Student: The target is a TfoX/Sxy family protein from Hyphomonadaceae: MTKQDNPFHTYVEDLFANLGRIRIRKMFGGAGVYSGEDMFALIDQDQIYVKSDDALKADLVDEGGQPFEWTNPNTGKTITMSYVSLPVNALDDRDEASGWARKALDVAVQARRAKVKSPRRTTF

The starting binder is an antibody Fv: VH: EVQLVESGGGVVQPGRSLRLSCAASGFTISDYPMHWVRQAPGRGLEWVAVIFRHFGLPHYVDSVKGRFTISRDNSKNTLYLQMNSLRAEDTAVYFCASDIRRGKIYFYYWGQGTLVTVSS VL: DIQMTQSPSSLSASVGDRVTITCRASQSISKKLNWYQQKPGKAPNLLIFAATKLQSGVPSRFSGSGSGTEFTLTISSLQPEDFAAYYCLQIHQLPFTFGQGTRLEIK

Computed backbone of the complex, before any changes:
């Protein structure tokens, strides 16, 4: 049996429909949301967080988004991840949500390209 | 003309269930977020729940999570609040509220409220 | 959750007075704050949205100011119909939260 019956994942697919085809894959504690090979969002406790650089984070926080944080239960230290929750007004609007998701995808694509080694010299 | 009319309030014993209705006219409720807000007698306002346009994404205040369910029937243009395992602290006037303007304005239209009393 | 603290909890004033009600947020909410007036036995009415913008049909003696964490509602010259309860509401993040209210009474 597939896991296609997760109502929250179905909602996320519908919310981001204007982005094109996406895939949701389970991860520890939640799920990753992908366009092609690029993870542009994550799902944690029925919250949607989109991948952000500093500029996108500032825009999202100004609209009510919250940075995704993890607190180590043993040390009490908090780590802020490069993900920010969607603003409330995007949770009910495909155009708003897909607009944020497009920007997050651009961040994810640039991050992947930054990890690729310099093009190999082609010899004939 | 936009109207919101709540019904289904009454007196119930703790642990029992009640379903509130909010009949809307003058707009299509499936096009907008719909909210429940409550006010205990002589007390302030408390936001309770929202249902967005997309199926399956309601949010609740912590004190009602697992006990209350917000839903809507688009064919009847009606919002519901199913209240299970009622407690004395759920005693309040319950309002439905909506904002049919997509700006950053919430709770522009309100119903008249329906009273729920939870007592032994 | 974002806590909204209103001050004062109650206020006695005379017709013609200038009245100021303050609302403080536990974290920045930008300008995502609304003010409501509620009369006994009635639903709340929207006065101010986006912290500073007057809702259509609301008298110009009402004004709102603030951004971030501190907000004020001002009634420049109190009228008899202004004796009511007043609430701020933050709409920045879920759960949406009201201030505890300010009861404005005739002196």
């Amino acid at each position: 049996m597939t896991k296609q019956d997760n109502p929250f994942h179905t909602y996320v697919e519908d919310l981001f429909a204007n982005l094109g085809r996406i895939r949701i894959r389970k991860m520890f504690g939640g799920a990753g949301v992908y366009s092609g090979e690029d993870m542009f969002a994550l799902i944690d406790q029925d919250q949607i967080y989109v991948k952000s650089d500093d500029a996108l984070k500032a825009d999202l926080v100004d609209e009510g988004g919250q940075p995704f944080e993890w607190t180590n239960p043993n040390t009490g230290k908090t780590i802020t991840m490069s993900y920010v929750s969607l603003p409330v007004n995007a949770l009910d609007d495909r155009d708003e949500a897909s607009g944020w998701a497009r920007k997050a995808l651009d961040v994810a694509v640039q991050a992947r390209r930054a990890k690729v080694k310099s093009p190999r010299r082609t010899t004939f | 003309e936009v109207q919101l009319v709540e019904s289904g309030g009454g007196v119930v014993q703790p642990g029992r269930s009640l379903r509130l209705s909010c009949a809307a006219s003058g707009f299509t409720i499936s096009d907008y977020p719909m909210h429940w807000v409550r006010q205990a007698p002589g007390r302030g306002l408390e936001w309770v729940a929202v249902i967005f346009r997309h199926f399956g994404l309601p949010h609740y205040v912590d004190s009602v999570k697992g006990r209350f369910t917000i839903s809507r029937d688009n064919s009847k243009n009606t919002l519901y609040l199913q209240m299970n395992s009622l407690r004395a602290e759920d005693t309040a006037v319950y309002f439905c509220a909506s904002d049919i303007r997509r700006g950053k304005i919430y709770f522009y239209y309100w119903g008249q409220g329906t009273l729920v009393t939870v007592s032994s | 959750d974002i806590q909204m603290t209103q001050s004062p909890s109650s206020l006695s004033a005379s017709v013609g007075d200038r009245v100021t009600i303050t609302c403080r947020a536990s974290q920045s909410i930008s300008k995502k704050l609304n003010w409501y007036q509620q009369k006994p036995g009635k639903a709340p009415n929207l006065l101010i949205f986006a912290a500073t913008k007057l809702q259509s049909g609301v008298p110009s003696r009402f004004s709102g100011s603030g951004s971030g964490t501190e907000f004020t509602l001002t009634i420049s010259s109190l009228q008899p119909e202004d004796f009511a309860a007043y609430y701020c509401l933050q709409i920045h993040q879920l759960p949406f939260t009201f201030g505890q209210g300010t009861r404005l009474e005739i002196k």

Where do they meet?

Tutor: The site spans three mostly helical stretches of the target: P7 to L15, V61 to Q66, and V88 to R94. Numbering runs sequentially along each chain, and I mark every antibody residue heavy or light; the rest belong to the target.

At the start, CDR-H2 gathers around D92, which forms a salt bridge with heavy R53, while heavy R102 pairs with D93. Light K32 pairs with E63, and CDR-L3 lies against G64, Q66 and V88. All structures and effects of changes here are computed predictions, not measurements.

Student: What's the effect of light S30F on binding?

Tutor: Negative, by prediction. The serine, in CDR-L1, only grazes the target's D62. With phenylalanine the complex has no reliable pose, so there are no new contacts to read. A large hydrophobic ring may be a poor neighbour for that acid. The serine stays.

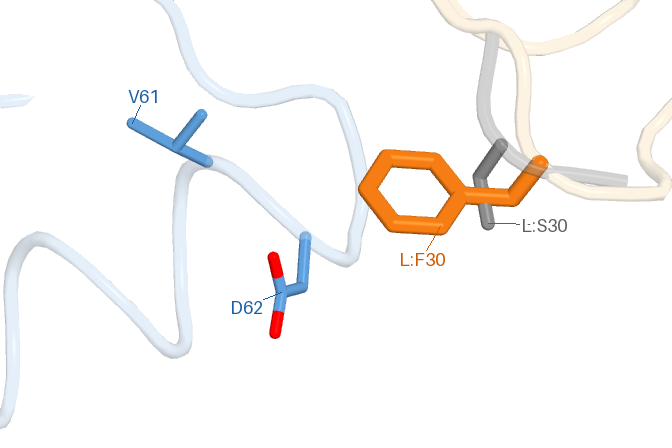
Light S30F beside target V61 and D62, with the old side chain gray, the new one orange and the target's residues blue. Each close-up shows one of several predicted models, with close polar atoms joined by dashes; a bond that most other predictions lack is treated as absent in the text.

Student: Should I prioritize heavy H54I when choosing which binders to make?

Tutor: Yes, predicted binding rises. In CDR-H2, the histidine rests against Y11 and D92. Isoleucine keeps those contacts, extends to D93 and R94, and hydrogen-bonds to D92 through its own backbone, although heavy F52 loses touch with V88. The branched side chain probably lets the loop settle more snugly. This becomes the best design so far, and we build on it.

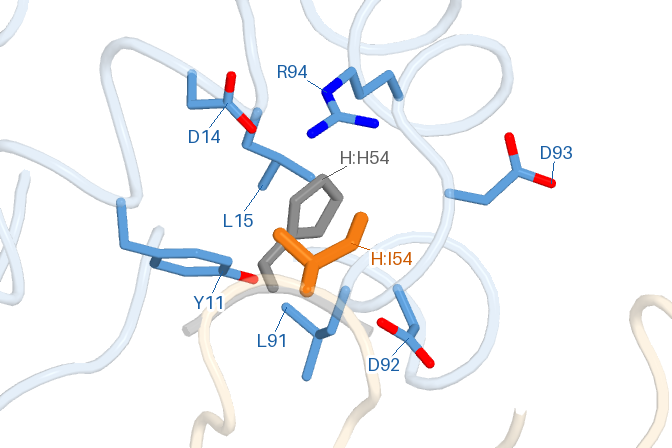
Heavy H54I with target Y11, D92, D93 and R94.

Student: Does binding rise after heavy R53Q with heavy F55L?

Tutor: No, it is predicted to fall. Glutamine preserves the arginine's hydrogen bonds and packing with D92, but without a charge it cannot keep the salt bridge. Nearby in CDR-H2, heavy F55 lies against Y11 and D14, whereas leucine meets T10 and Y11. Either the lost charge or the lost ring could be responsible, and neither change is kept.

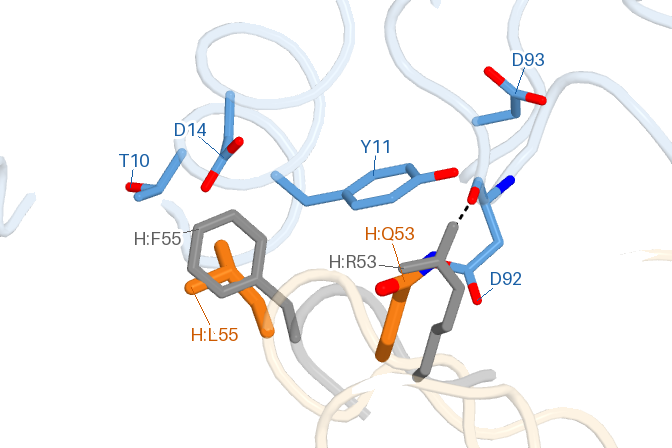
Heavy R53Q and F55L with target T10, Y11, D14 and D92.

Student: Is heavy P33Y a gain or a loss?

Tutor: Seemingly neither; the prediction is a wash. This CDR-H1 proline hardly reaches D92, while tyrosine packs against it. Heavy F55 also gains contact with L15 and D92, but heavy R53 loses its packing on D92 and its hydrogen bond to that residue's backbone, and heavy I54 leaves Y11. The gains and losses may cancel. The tyrosine is not carried forward.

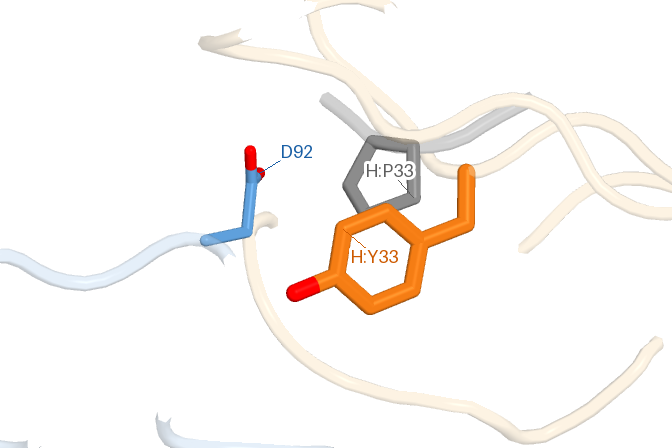
Heavy P33Y beside target D92.

Student: Is the design with heavy F52Y and I54W stronger or weaker than the best design so far?

Tutor: Far weaker, as modelled. Beforehand, heavy F52 sits against L91 and D92, and heavy I54 fits among Y11, D92, D93 and R94. Afterwards, no trustworthy pose emerges. Both replacements are larger, so crowding is plausible, but I can't assign it to either one. Both are dropped.

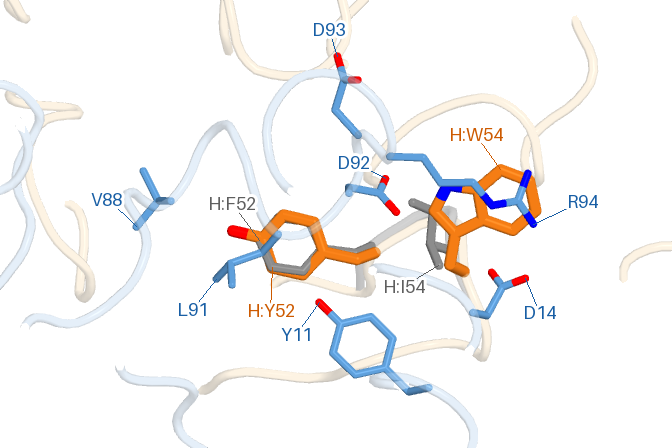
Heavy F52Y and I54W with target Y11, L91, D92, D93 and R94.

Student: What effect does light S30I have?

Tutor: A negative one on predicted binding. Isoleucine packs against D62, which serine only brushes, yet the closer contact doesn't pay. Together with the phenylalanine result, this suggests that the acidic edge prefers a small polar neighbour to a hydrophobic one. Serine remains.

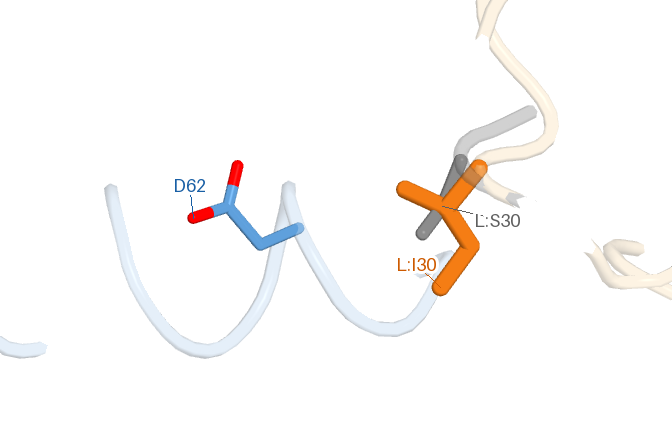
Light S30I beside target D62.

Student: Should I prioritize light F96L?

Tutor: No, expected binding falls sharply. The phenylalanine in CDR-L3 rests on V88, while leucine makes no lasting contact with the target. Heavy I54 also loses D93. Being hydrophobic is apparently not enough here: the side chain seems to need the ring's reach, and phenylalanine stays.

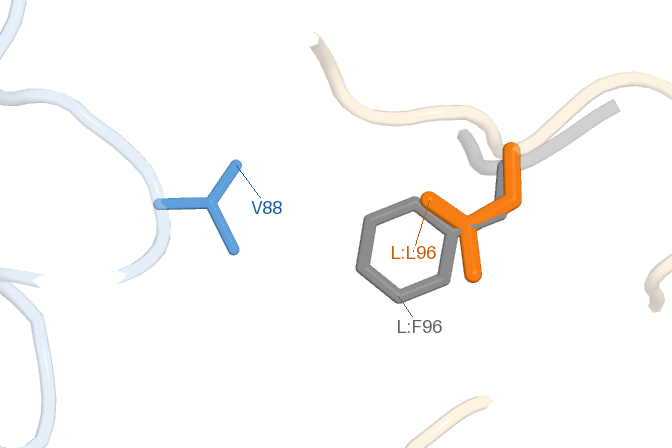
Light F96L beside target V88.

Student: Tell me whether binding rises after light K32L.

Tutor: No, computed binding falls. This CDR-L1 lysine forms a salt bridge with E63 and a hydrogen bond to its backbone, whereas leucine can only lean against it. Light S30 picks up hydrogen bonds to D62, but light H92 loses E63 and light Q93 loses G64. The polar contacts around E63 and G64 seem worth more than their replacements, so the change is set aside.

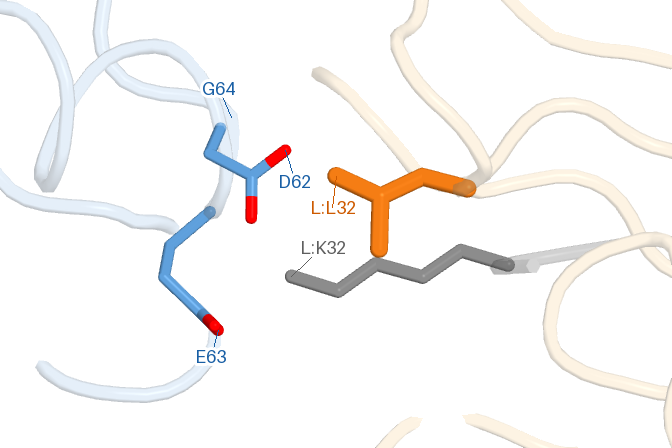
Light K32L with target D62, E63 and G64.

Student: In your view, is heavy I54Y with light H92Y a gain or a loss?

Tutor: A loss, going by the prediction. Heavy Y54 retains only packing on D92 from the isoleucine's broad footprint. In CDR-L3, light Y92 still touches G64, but trades the histidine's E63 contact and G64 backbone hydrogen bond for bonds to Q66 and the V61 backbone. Light K32 and Q93 also lose hydrogen bonds to the target's backbone, despite gains at heavy F52 and light S30. Either change could carry the cost, and neither is kept.

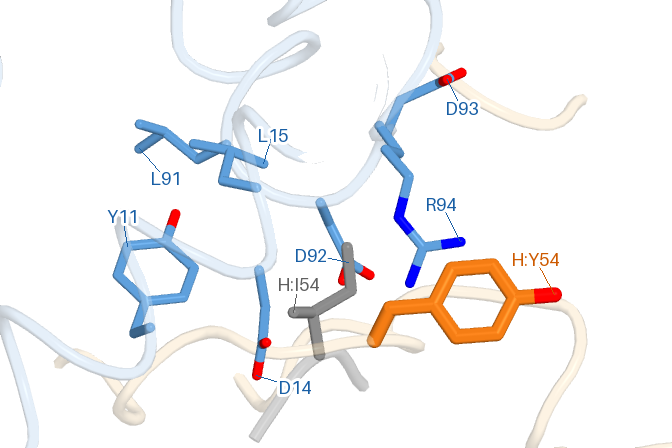
Heavy I54Y with target Y11, D92, D93 and R94.

Student: Does heavy I105M with light H92W give a stronger or weaker binder than the best design so far?

Tutor: A much weaker one is predicted. In CDR-H3, methionine packs against V88, which isoleucine scarcely touches. Tryptophan still covers E63 and G64 but lacks the histidine's hydrogen bond to the G64 backbone. Light K32 loses its bond to the E63 backbone, light Q93 its packing on G64, and heavy F55 its contact with D14. The bulky ring may disturb its polar neighbours, though this design doesn't isolate it. Both changes are dropped.

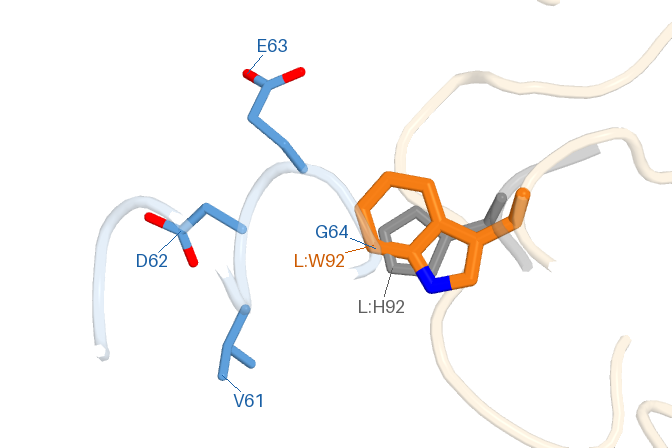
Light H92W with target V61, D62, E63 and G64.

Student: What's the effect of light L94K?

Tutor: Strongly negative, in the prediction. Both leucine and lysine touch V88 from CDR-L3, so the contacts alone don't explain it. One possibility is the cost of taking a charged group out of water and placing it by a hydrophobic patch. Leucine stays.

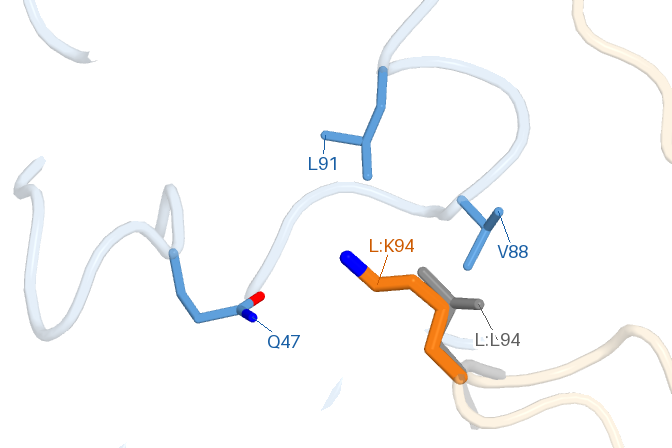
Light L94K with target Q47, V88 and L91.

Student: Should I prioritize heavy K104R with light K32H?

Tutor: Yes, modelled binding rises. Heavy K104, in CDR-H3, has no persistent contact, but arginine forms a salt bridge with E63 and lies against N89. Light H32 packs against E63, giving up the lysine's salt bridge and hydrogen bond. The charged partner of E63 thus moves from the light chain to the heavy, perhaps helped by arginine's longer reach. The credit belongs to the pair, which joins heavy H54I in the best design so far.

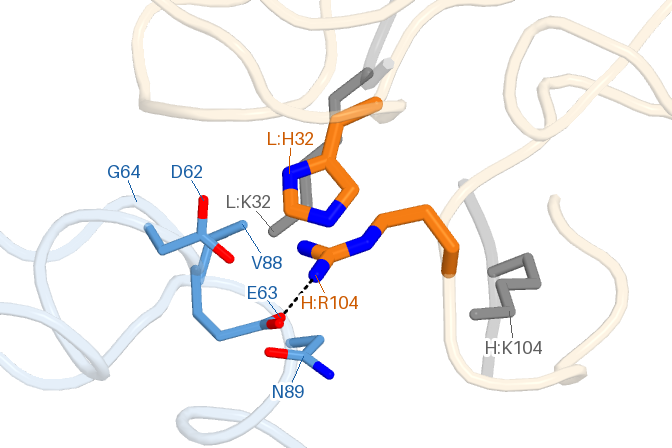
Heavy K104R and light K32H with target E63, G64 and N89.

Student: Does binding rise after heavy P33A?

Tutor: Yes, it is predicted to rise. Alanine, like proline, only skims D92, so direct contact offers no explanation. Elsewhere, heavy R104 gains a hydrogen bond to the E63 backbone. Since tyrosine here is neutral in the earlier design, removing proline may not be enough; a small replacement might let the loops adjust without displacing their neighbours. The alanine is carried forward.

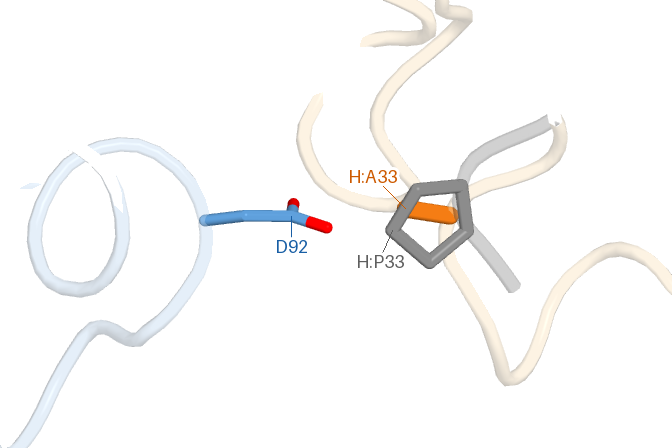
Heavy P33A beside target D92.

Student: Is light H32L a gain or a loss?

Tutor: A large predicted loss. Both side chains pack against E63, but their surroundings differ. Heavy R104 and light Q93 lose their hydrogen bonds to the backbones of E63 and G64, respectively, and light H92 slips off E63. New bonds from light S30 to D62 and light Q93 to Q66 apparently don't compensate. As with light K32L, leucine seems to unsettle this polar network, so histidine stays.

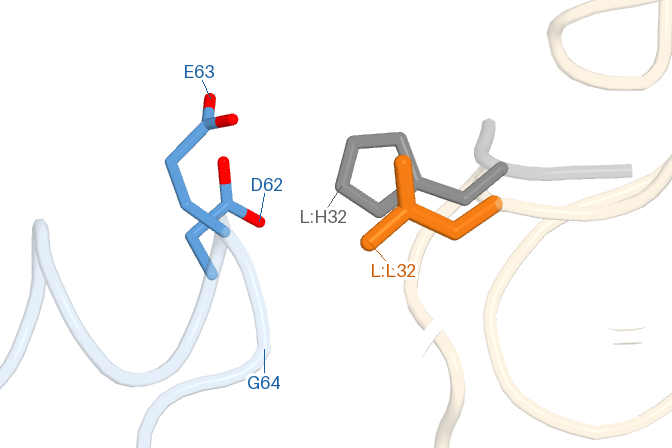
Light H32L with target D62, E63 and G64.

Student: Which design is best overall?

Tutor: The one with heavy P33A, H54I and K104R plus light K32H. It is predicted to bind far better than the start, with a confidently modelled interface. Its sequence is: VH: EVQLVESGGGVVQPGRSLRLSCAASGFTISDYAMHWVRQAPGRGLEWVAVIFRIFGLPHYVDSVKGRFTISRDNSKNTLYLQMNSLRAEDTAVYFCASDIRRGRIYFYYWGQGTLVTVSS VL: DIQMTQSPSSLSASVGDRVTITCRASQSISKHLNWYQQKPGKAPNLLIFAATKLQSGVPSRFSGSGSGTEFTLTISSLQPEDFAAYYCLQIHQLPFTFGQGTRLEIK

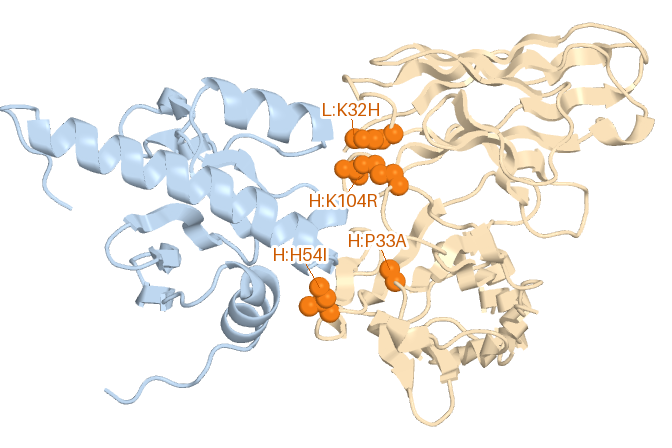
The whole final complex, with the target pale blue, the binder pale orange and the side chains that differ from the start as orange spheres.

Student: What does this target want from a binder?

Tutor: Around the target's Y11 and D92, the predictions favor a branched hydrophobic isoleucine at heavy 54, flanked by aromatic heavy F52 and F55 and by heavy R53, which hydrogen-bonds to D92. Nearby, they favor a small alanine at heavy 33. At V88, they favor hydrophobic cover from light L94 and the ring of light F96. Along D62 to G64, they favor polar partners: light S30, H92 and Q93, with heavy R104 and light H32 as a pair.

They argue against bulky hydrophobic residues at light 30, leucine at light 32 or 96, and lysine at light 94. Larger aromatics at heavy 54 and light 92 also look unfavorable, though that evidence comes only from combined changes.